Engineer: The target is a tRNA (guanine-N(7)-)-methyltransferase from the Bacteroidota/Chlorobiota group.

Target sequence: MGKDKLRRFAEIDTFSNVLQLDAGKELKGQWGITQFKNNNPVVLELACGKGEYTVNLARLFPNKNFIGIDYKGNRIWRGAKTALEEGVNNVAFLRIQIENILDYFAPEEVDEIWITFPDPQPQLSREKKRLTSPRFLDKYKHIVRPGGYINLKTDNDPLHAYTAEKIDELKLELHIKTEDLYHSEFADEVLSIKTYYEKKYLKDNKNINYLKFSFTNPL

Starting minibinder: QREEELRRLEEAAEILRRAVEYRMQRLEQPFRRYREERAGSGDDSDDSDEDDREVLRLFRESARAIRENYRRAVREIRERQREARRQ

Modelled complex:
Amino acid sequence: MGKDKLRRFAEIDTFSNVLQLDAGKELKGQWGITQFKNNNPVVLELACGKGEYTVNLARLFPNKNFIGIDYKGNRIWRGAKTALEEGVNNVAFLRIQIENILDYFAPEEVDEIWITFPDPQPQLSREKKRLTSPRFLDKYKHIVRPGGYINLKTDNDPLHAYTAEKIDELKLELHIKTEDLYHSEFADEVLSIKTYYEKKYLKDNKNINYLKFSFTNPL
Amino acid sequence: QREEELRRLEEAAEILRRAVEYRMQRLEQPFRRYREERAGSGDDSDDSDEDDREVLRLFRESARAIRENYRRAVREIRERQREARRQ
């Protein structure tokens, strides 16, 4: 391992706002009291990449706690460092495989989930890897508070359609469905925040799909 | 209530202590690997000696940062415990 890789590796472990693998398991049921030191709502961004969207949300909503989740430490490094340098204390990052998410969050510990431009996994053999597949939706159900929202933003039309189909098949509660988010009646200050992916790789006139849904409760 | 909050804060402090141990273990692994690779390649030039000193400094600085973050976090927990006891 070269010196530059050692520096980056060591730097991530010094970041108080980054939890990696087994260390993150100690925060199950403890995110509020131990990591954030408050009882504010906990919001996840799954597959957060570099985490710049996570940090932007944290700046906009200082009374909410945000956790960006991604497996690649070299991606998370950017957002975590930015948050520390700018004093954004209501954001943290969790470096894990999202398949293991139940090891890191207690029942009802999460108030809301954002899935922003995830890898669509278009091959049928990879359906179980889709972050909105029934397997993953079941995991979110265990950790999200009753009535908590799941948000999907994507430029991938097949993933949008797939997710809408699963919402219907599983009898979940659909609140918003649009194939043109930024020109819809649903666009607002929060939903109009563009991710790094959108700004870097998508044309300005690209229609963005959006779904907002929740799990069905007795009330 | 107050007793439960104090118990949860003490649990948080213990969690932070174990997190330090984990971060230190993770920090040590790549530095140990670097040293093993250097030992396997034999004794190199003066440039390799300076690299080794730089790597040791990096390890020491990183370890210090991890421990200082822990001390700061625990001080905050203890202050929250003291505040809870006064109420």
């Amino acid at each position: 391992m070269g010196k530059d890789k050692l520096r980056r590796f060591a730097e991530i472990d010094t970041f108080s706002n980054v939890l990696q693998l087994d260390a993150g398991k100690e925060l199950k049921g403890q995110w509020g009291i131990t990591q954030f030191k408050n009882n504010n709502p906990v919001v996840l961004e799954l597959a957060c990449g570099k985490g710049e969207y996570t940090v932007n949300l944290a700046r906009l909503f200082p009374n909410k706690n945000f956790i960006g989740i991604d497996y690649k430490g070299n991606r998370i490094w950017r957002g975590a460092k930015t948050a520390l340098e700018e004093g954004v204390n209501n954001v943290a990052f969790l470096r894990i495989q999202i398949e293991n998410i139940l090891d890191y969050f207690a029942p009802e510990e999460v108030d809301e989930i954002w899935i922003t431009f995830p890898d669509p996994q278009p091959q049928l053999s990879r359906e179980k890897k889709r972050l909105t597949s029934p397997r993953f939706l079941d995991k979110y159900k265990h950790i999200v508070r009753p009535g908590g929202y799941i948000n999907l933003k994507t430029d991938n039309d097949p993933l949008h359609a797939y997710t809408a189909e699963k919402i219907d098949e599983l009898k979940l509660e659909l609140h918003i469905k649009t194939e043109d988010l930024y020109h819809s009646e649903f666009a607002d200050e929060v939903l109009s925040i563009k991710t790094y992916y959108e700004k870097k790789y998508l044309k300005d006139n690209k229609n963005i799909n959006y779904l907002k849904f929740s799990f069905t409760n007795p009330l | 209530q107050r007793e439960e909050e104090l118990r949860r804060l003490e649990e948080a402090a213990e969690i932070l202590r174990r997190a330090v141990e984990y971060r230190m273990q993770r920090l040590e692994q790549p530095f140990r690997r670097y040293r093993e690779e250097r030992a396997g390649s034999g004794d190199d030039s003066d440039d390799s000696d300076e690299d080794d000193r730089e790597v040791l400094r990096l390890f020491r600085e990183s370890a210090r940062a991890i421990r200082e973050n822990y001390r700061r976090a625990v001080r905050e927990i203890r202050e929250r415990q003291r505040e809870a006891r006064r109420q």

Analyst: Every structure and binding effect here is a computed prediction, not a measurement.

Engineer: The binder's Pro30 rests against target Met1 and Leu6, Asn69 hydrogen-bonds to Thr14's backbone, and Arg80 to Ile33's. With Pro30→Leu, Asn69→Thr and Arg80→Glu, is binding tightened or loosened?

Analyst: Greatly loosened, by the look of the prediction, with no reliable placement on the target. Losing those hydrogen bonds may hurt, but no single mutation can be blamed. The starting design remains the parent.

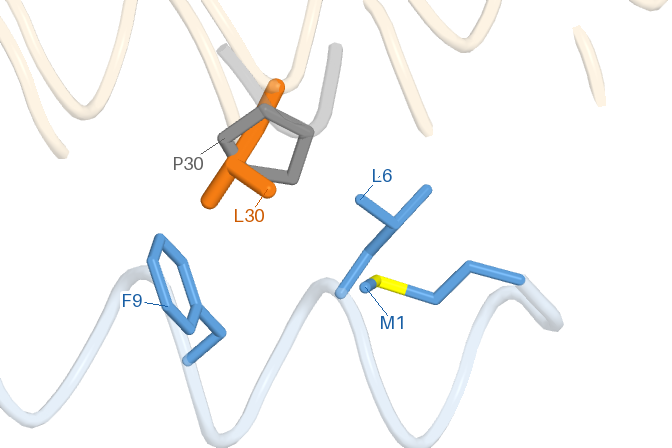
Pro30→Leu overlaid on the parent's pose near target Met1, Leu6 and Phe9, with the old side chain gray, the new orange and target residues blue. The close-ups each come from a single predicted structure, whose polar contacts are dashed; only those that persist from model to model count as bonds in the text.

Engineer: Leu58, in the binder's second helix, contacts target Leu6, Arg7 and Ala10. What is the net effect of Leu58→Phe?

Analyst: A large predicted loss, leaving the docking uncertain. A rigid ring may be too bulky against that target helix.

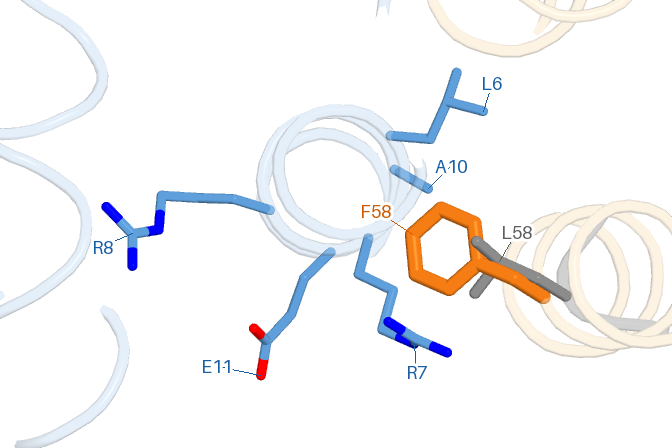
Leu58→Phe overlaid on the parent's pose near target Leu6, Arg7 and Ala10.

Engineer: Binder Glu37 hydrogen-bonds to the backbone of target Met1. Characterise the effect of Glu37→Asp.

Analyst: Very unfavourable: predicted binding suffers and no dependable complex emerges. Aspartate has a shorter reach and suits helices less, either of which could matter.

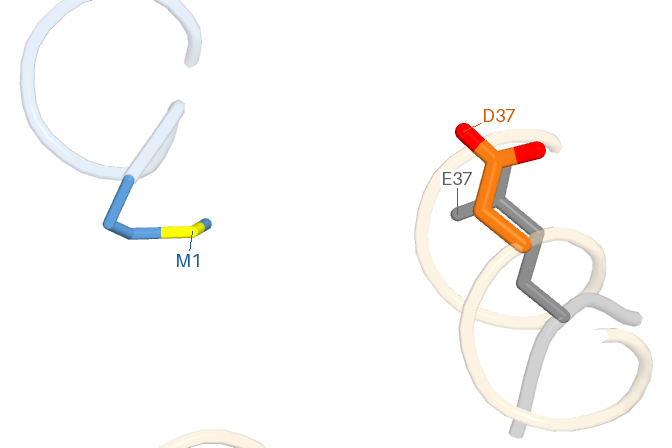
Glu37→Asp beside target Met1.

Engineer: Tyr34, in the binder's first helix, leans on target Leu6. Does Tyr34→Met do anything to binding at all?

Analyst: Yes, it sharply weakens it in the model, and the binder's position becomes unclear. A flexible chain probably cannot replace the ring's broad surface.

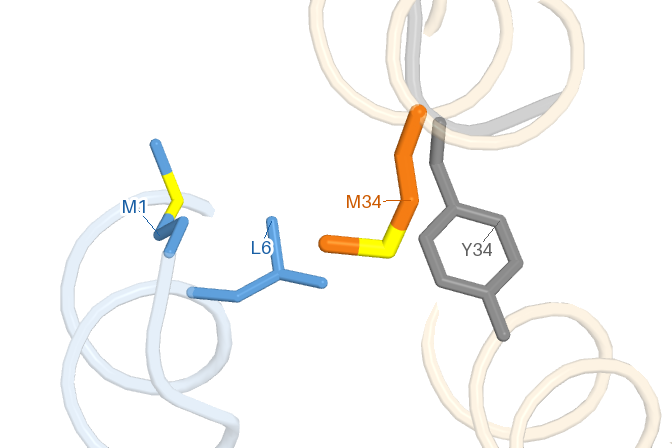
Tyr34→Met beside target Met1 and Leu6.

Engineer: Binder Ala12 and Leu16 both touch target Thr34, while Ile77 has no lasting target contact. Do Ala12→Val, Leu16→Phe and Ile77→Phe tighten or loosen binding?

Analyst: They are predicted to loosen it greatly, with no trustworthy fit. Crowding around Thr34 is plausible, though the three effects cannot be separated.

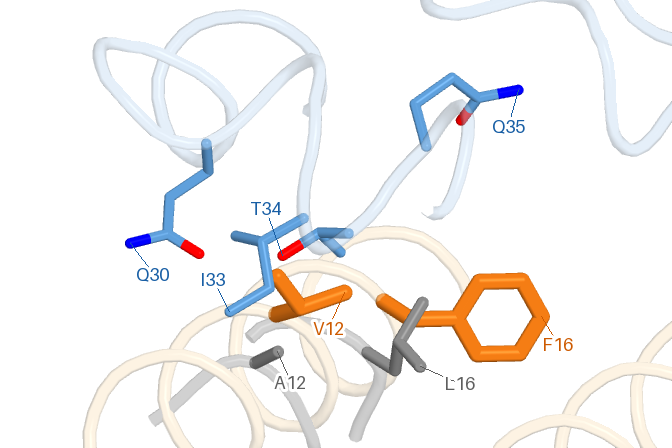
Ala12→Val and Leu16→Phe overlaid on the parent's pose near target Gln30, Ile33 and Thr34.

Engineer: Binder Arg8 lies against target Ile33. What is the net effect of Arg8→Asp?

Analyst: A heavy computed loss, without a settled binding position. Arginine's long carbon stem can cover isoleucine, which short, charged aspartate presumably cannot.

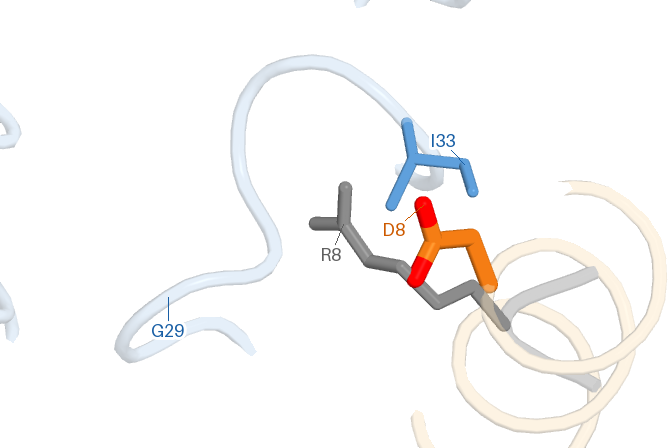
Arg8→Asp overlaid on the parent's pose near target Gly29 and Ile33.

Engineer: Binder Leu27 covers target Ala10. How would you characterise Leu27→Glu?

Analyst: As strongly unfavourable for predicted binding, with no convincing complex. It likely pushes a charge onto a nonpolar patch near the target's acidic Asp13.

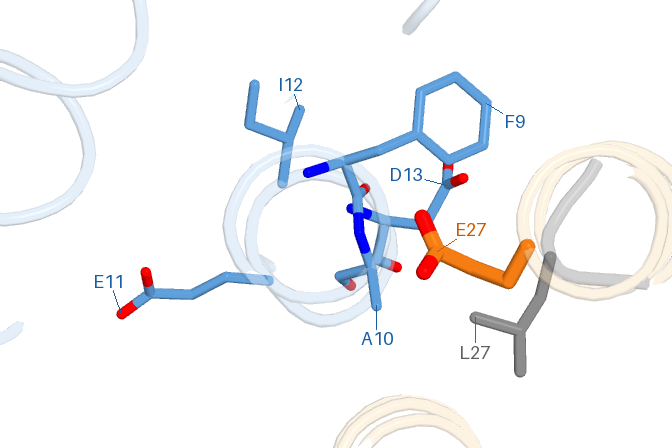
Leu27→Glu overlaid on the parent's pose near target Phe9, Ala10 and Asp13.

Engineer: Binder Arg23 hydrogen-bonds to the backbone of target Asp13, Phe15 and Val18, Glu37 to Met1's, and Ile66 touches Asp13 and Thr14. Do Arg23→Glu, Glu37→Pro and Ile66→Arg affect binding at all?

Analyst: Yes, they weaken predicted binding severely, and the docking is unresolved. Glutamate cannot donate hydrogen bonds to backbone carbonyls, proline disrupts helices, and arginine adds charge to a packing site. Any could be responsible.

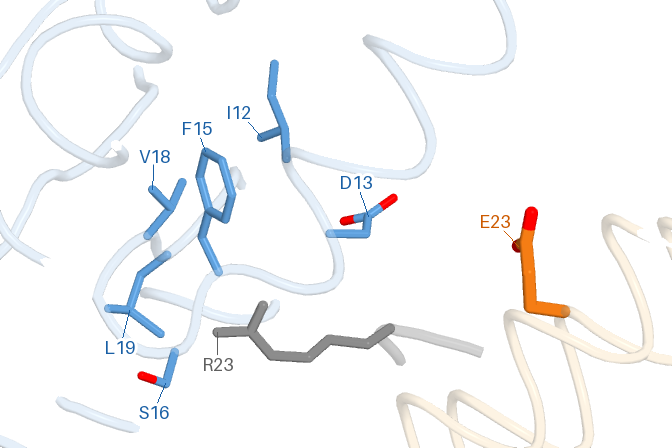
Arg23→Glu overlaid on the parent's pose near target Asp13, Phe15 and Val18.

Engineer: Binder Glu76 forms a salt bridge with target Lys37, which Arg80 also touches. With Ile66→Lys beside Thr14, plus Glu76→Tyr and Arg80→Gln, is binding tighter or looser?

Analyst: Much looser, the model suggests, and it finds no firm placement. Removing the charge pair may contribute, but all three alter contacts.

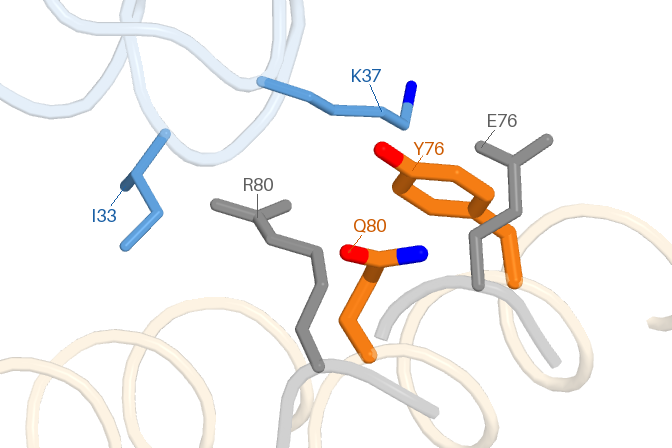
Glu76→Tyr and Arg80→Gln beside target Ile33 and Lys37.

Engineer: Binder Leu9 meets target Ile33, Ile15 meets Glu26, Gln30 and Thr34, and Tyr34 meets Leu6. What is the net effect of Leu9→Tyr, Ile15→Thr and Tyr34→Arg?

Analyst: A large expected loss, with the arrangement in doubt. Three packing residues become more polar, and their shares of the damage are unknown.

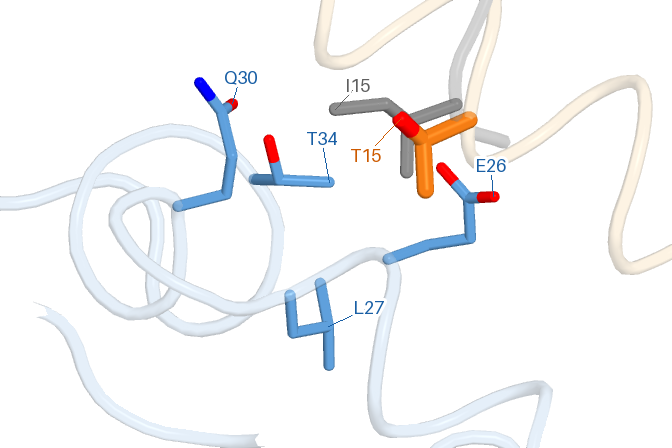
Ile15→Thr overlaid on the parent's pose near target Glu26, Gln30 and Thr34.

Engineer: Binder Val55 sits against target Lys3 and Leu6. Characterise Val55→Ile.

Analyst: Neutral: predicted binding is essentially unaltered. Isoleucine keeps the Leu6 contact and loses Lys3, so its extra carbon seems to fit without helping. The starting design is still the parent.

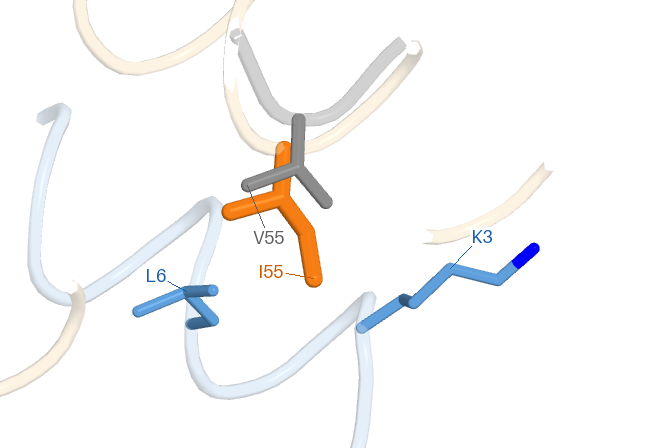
Val55→Ile beside target Lys3 and Leu6.

Engineer: Binder Tyr22 rests on target Asp22 and Ala23. Does Tyr22→His do anything?

Analyst: Yes, it strengthens predicted binding. Histidine keeps both contacts and adds a hydrogen bond to target Glu26, against which binder Arg18 now also packs. The smaller polar ring probably suits this acidic patch, although binder Arg26 loses its hydrogen bond to target Gln20. This mutant becomes the parent.

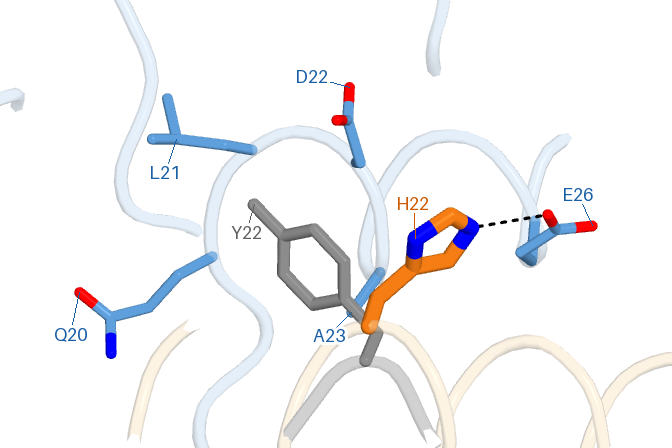
Tyr22→His beside target Asp22, Ala23 and Glu26.

Engineer: Binder Arg80 reaches the backbone of target Ile33 and touches Lys37. Does Arg80→Met alone tighten or loosen binding?

Analyst: It loosens it greatly in the prediction, with no assured docking. Methionine offers length but cannot donate that hydrogen bond. The earlier mutants with glutamate or glutamine here are consistent with a need for arginine's long polar reach.

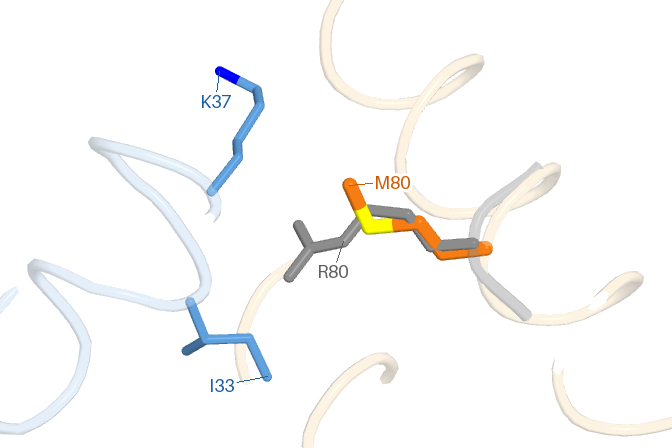
Arg80→Met overlaid on the parent's pose near target Ile33 and Lys37.

Engineer: Binder Ile66 lies against target Asp13 and Thr14. What is the net effect of Ile66→Arg by itself?

Analyst: A large modelled loss, and the complex is poorly defined. Despite the nearby aspartate, this site seems to want compact nonpolar packing, which also fits the earlier lysine mutant.

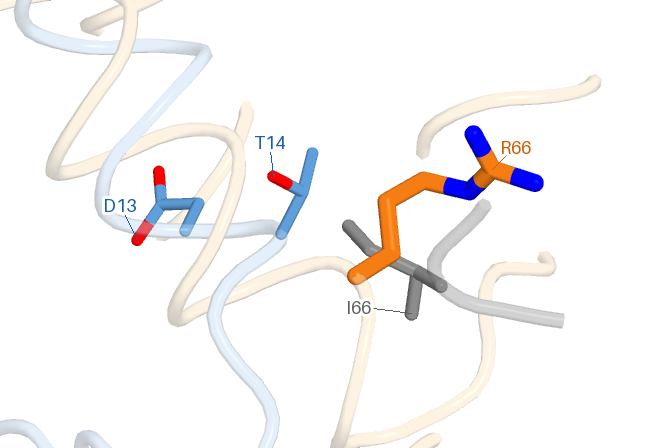
Ile66→Arg overlaid on the parent's pose near target Asp13 and Thr14.

Engineer: Binder Arg23 has those backbone bonds to target Asp13, Phe15 and Val18. Characterise Arg23→Lys.

Analyst: Neutral, with predicted binding about level, so the parent keeps arginine. Lysine preserves the bonds, suggesting that a long, positive donor is what matters. Binder Glu37's bond to Met1 disappears without evident cost, so losing that bond may not explain the Glu37→Asp result.

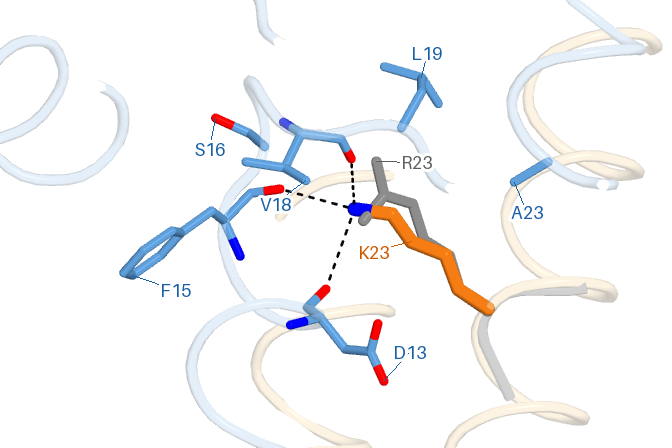
Arg23→Lys beside target Asp13, Phe15 and Val18.

Engineer: In this parent, Ile15 contacts target Glu26 and Gln30. Does Ile15→Leu matter at all?

Analyst: Yes, it badly weakens computed binding, leaving no credible placement. The residues differ only in branching, so shape may count, but the contacts don't explain so large a drop.

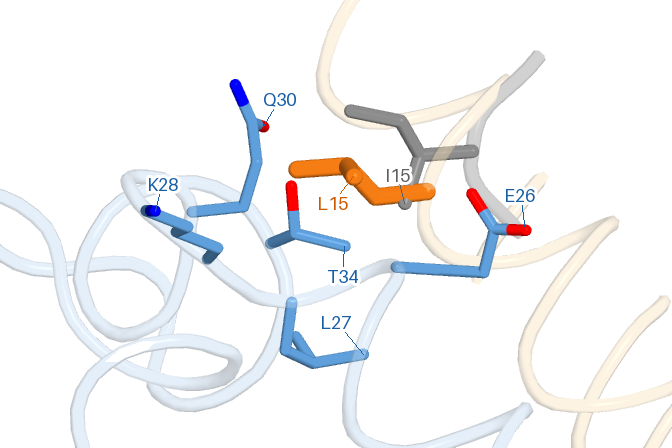
Ile15→Leu overlaid on the parent's pose near target Glu26, Gln30 and Thr34.

Engineer: Binder Ala19 only grazes target Ala23 and Glu26, Pro30 touches Met1 and Leu6, and Ala65 touches Thr14. With Ala19→Ile, Pro30→Leu and Ala65→Ile, is binding tightened or loosened?

Analyst: Tightened, by the look of the model, and all three are kept. Ile19 contacts target Leu19, Glu26 and Leu27, Leu30 adds Phe9 and Ala10, and Ile65 stays on Thr14. Binder Arg23 trades its Asp13 backbone bond for one to Ser16. Larger nonpolar side chains probably fill spare room, though none earns individual credit. Pro30→Leu was also in the first mutant, so a poor combination need not condemn every member.

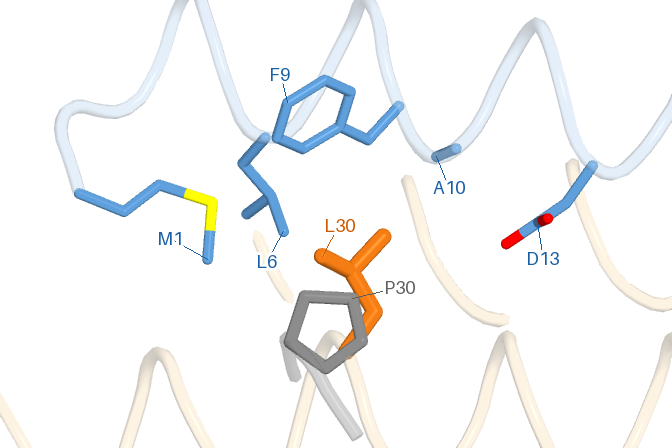
Pro30→Leu beside target Met1, Leu6, Phe9 and Ala10.

Engineer: Which design is best overall?

Analyst: That one, carrying Ala19→Ile, Tyr22→His, Pro30→Leu and Ala65→Ile. It is predicted to bind far better than the start, with a confidently modelled interface.

Final sequence: QREEELRRLEEAAEILRRIVEHRMQRLEQLFRRYREERAGSGDDSDDSDEDDREVLRLFRESARIIRENYRRAVREIRERQREARRQ

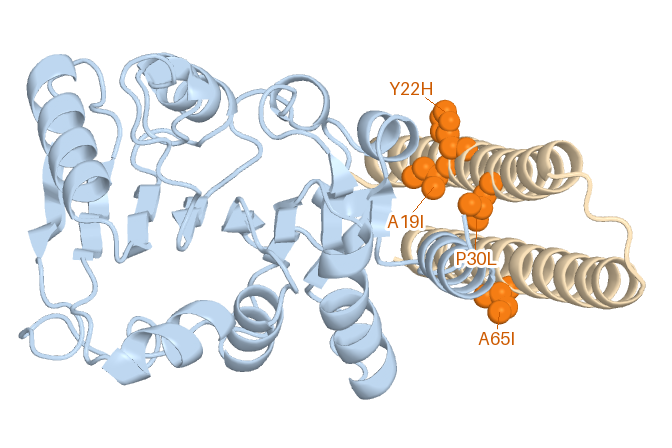
The final complex, with the target pale blue, the binder pale orange and side chains that differ from the start as orange spheres.

Engineer: What does this target want from a binder?

Analyst: The predictions favour closely fitted hydrophobic cover over target Leu6, Phe9 and Ala10, supplied by binder Leu27, Leu30, Tyr34, Leu58 and valine or isoleucine at 55. Binder Ile65 and Ile66 cover Thr14, Ile19 reaches Leu19 and Leu27, Ile15 meets Gln30 and Thr34, and Arg8 lies on Ile33.

They also favour well-placed polar groups: binder His22 for target Glu26, arginine or lysine at 23 for the backbone around Phe15, and Arg80 for Ile33's backbone. Binder Glu37 is best retained, though the reason is unclear.

They argue against charge at binder positions 27 and 66, aspartate at 8, and methionine at 34 or 80. Even mild-looking swaps such as Ile15→Leu and Leu58→Phe fare badly. Added bulk looks most promising where a small residue leaves nearby nonpolar surface uncovered.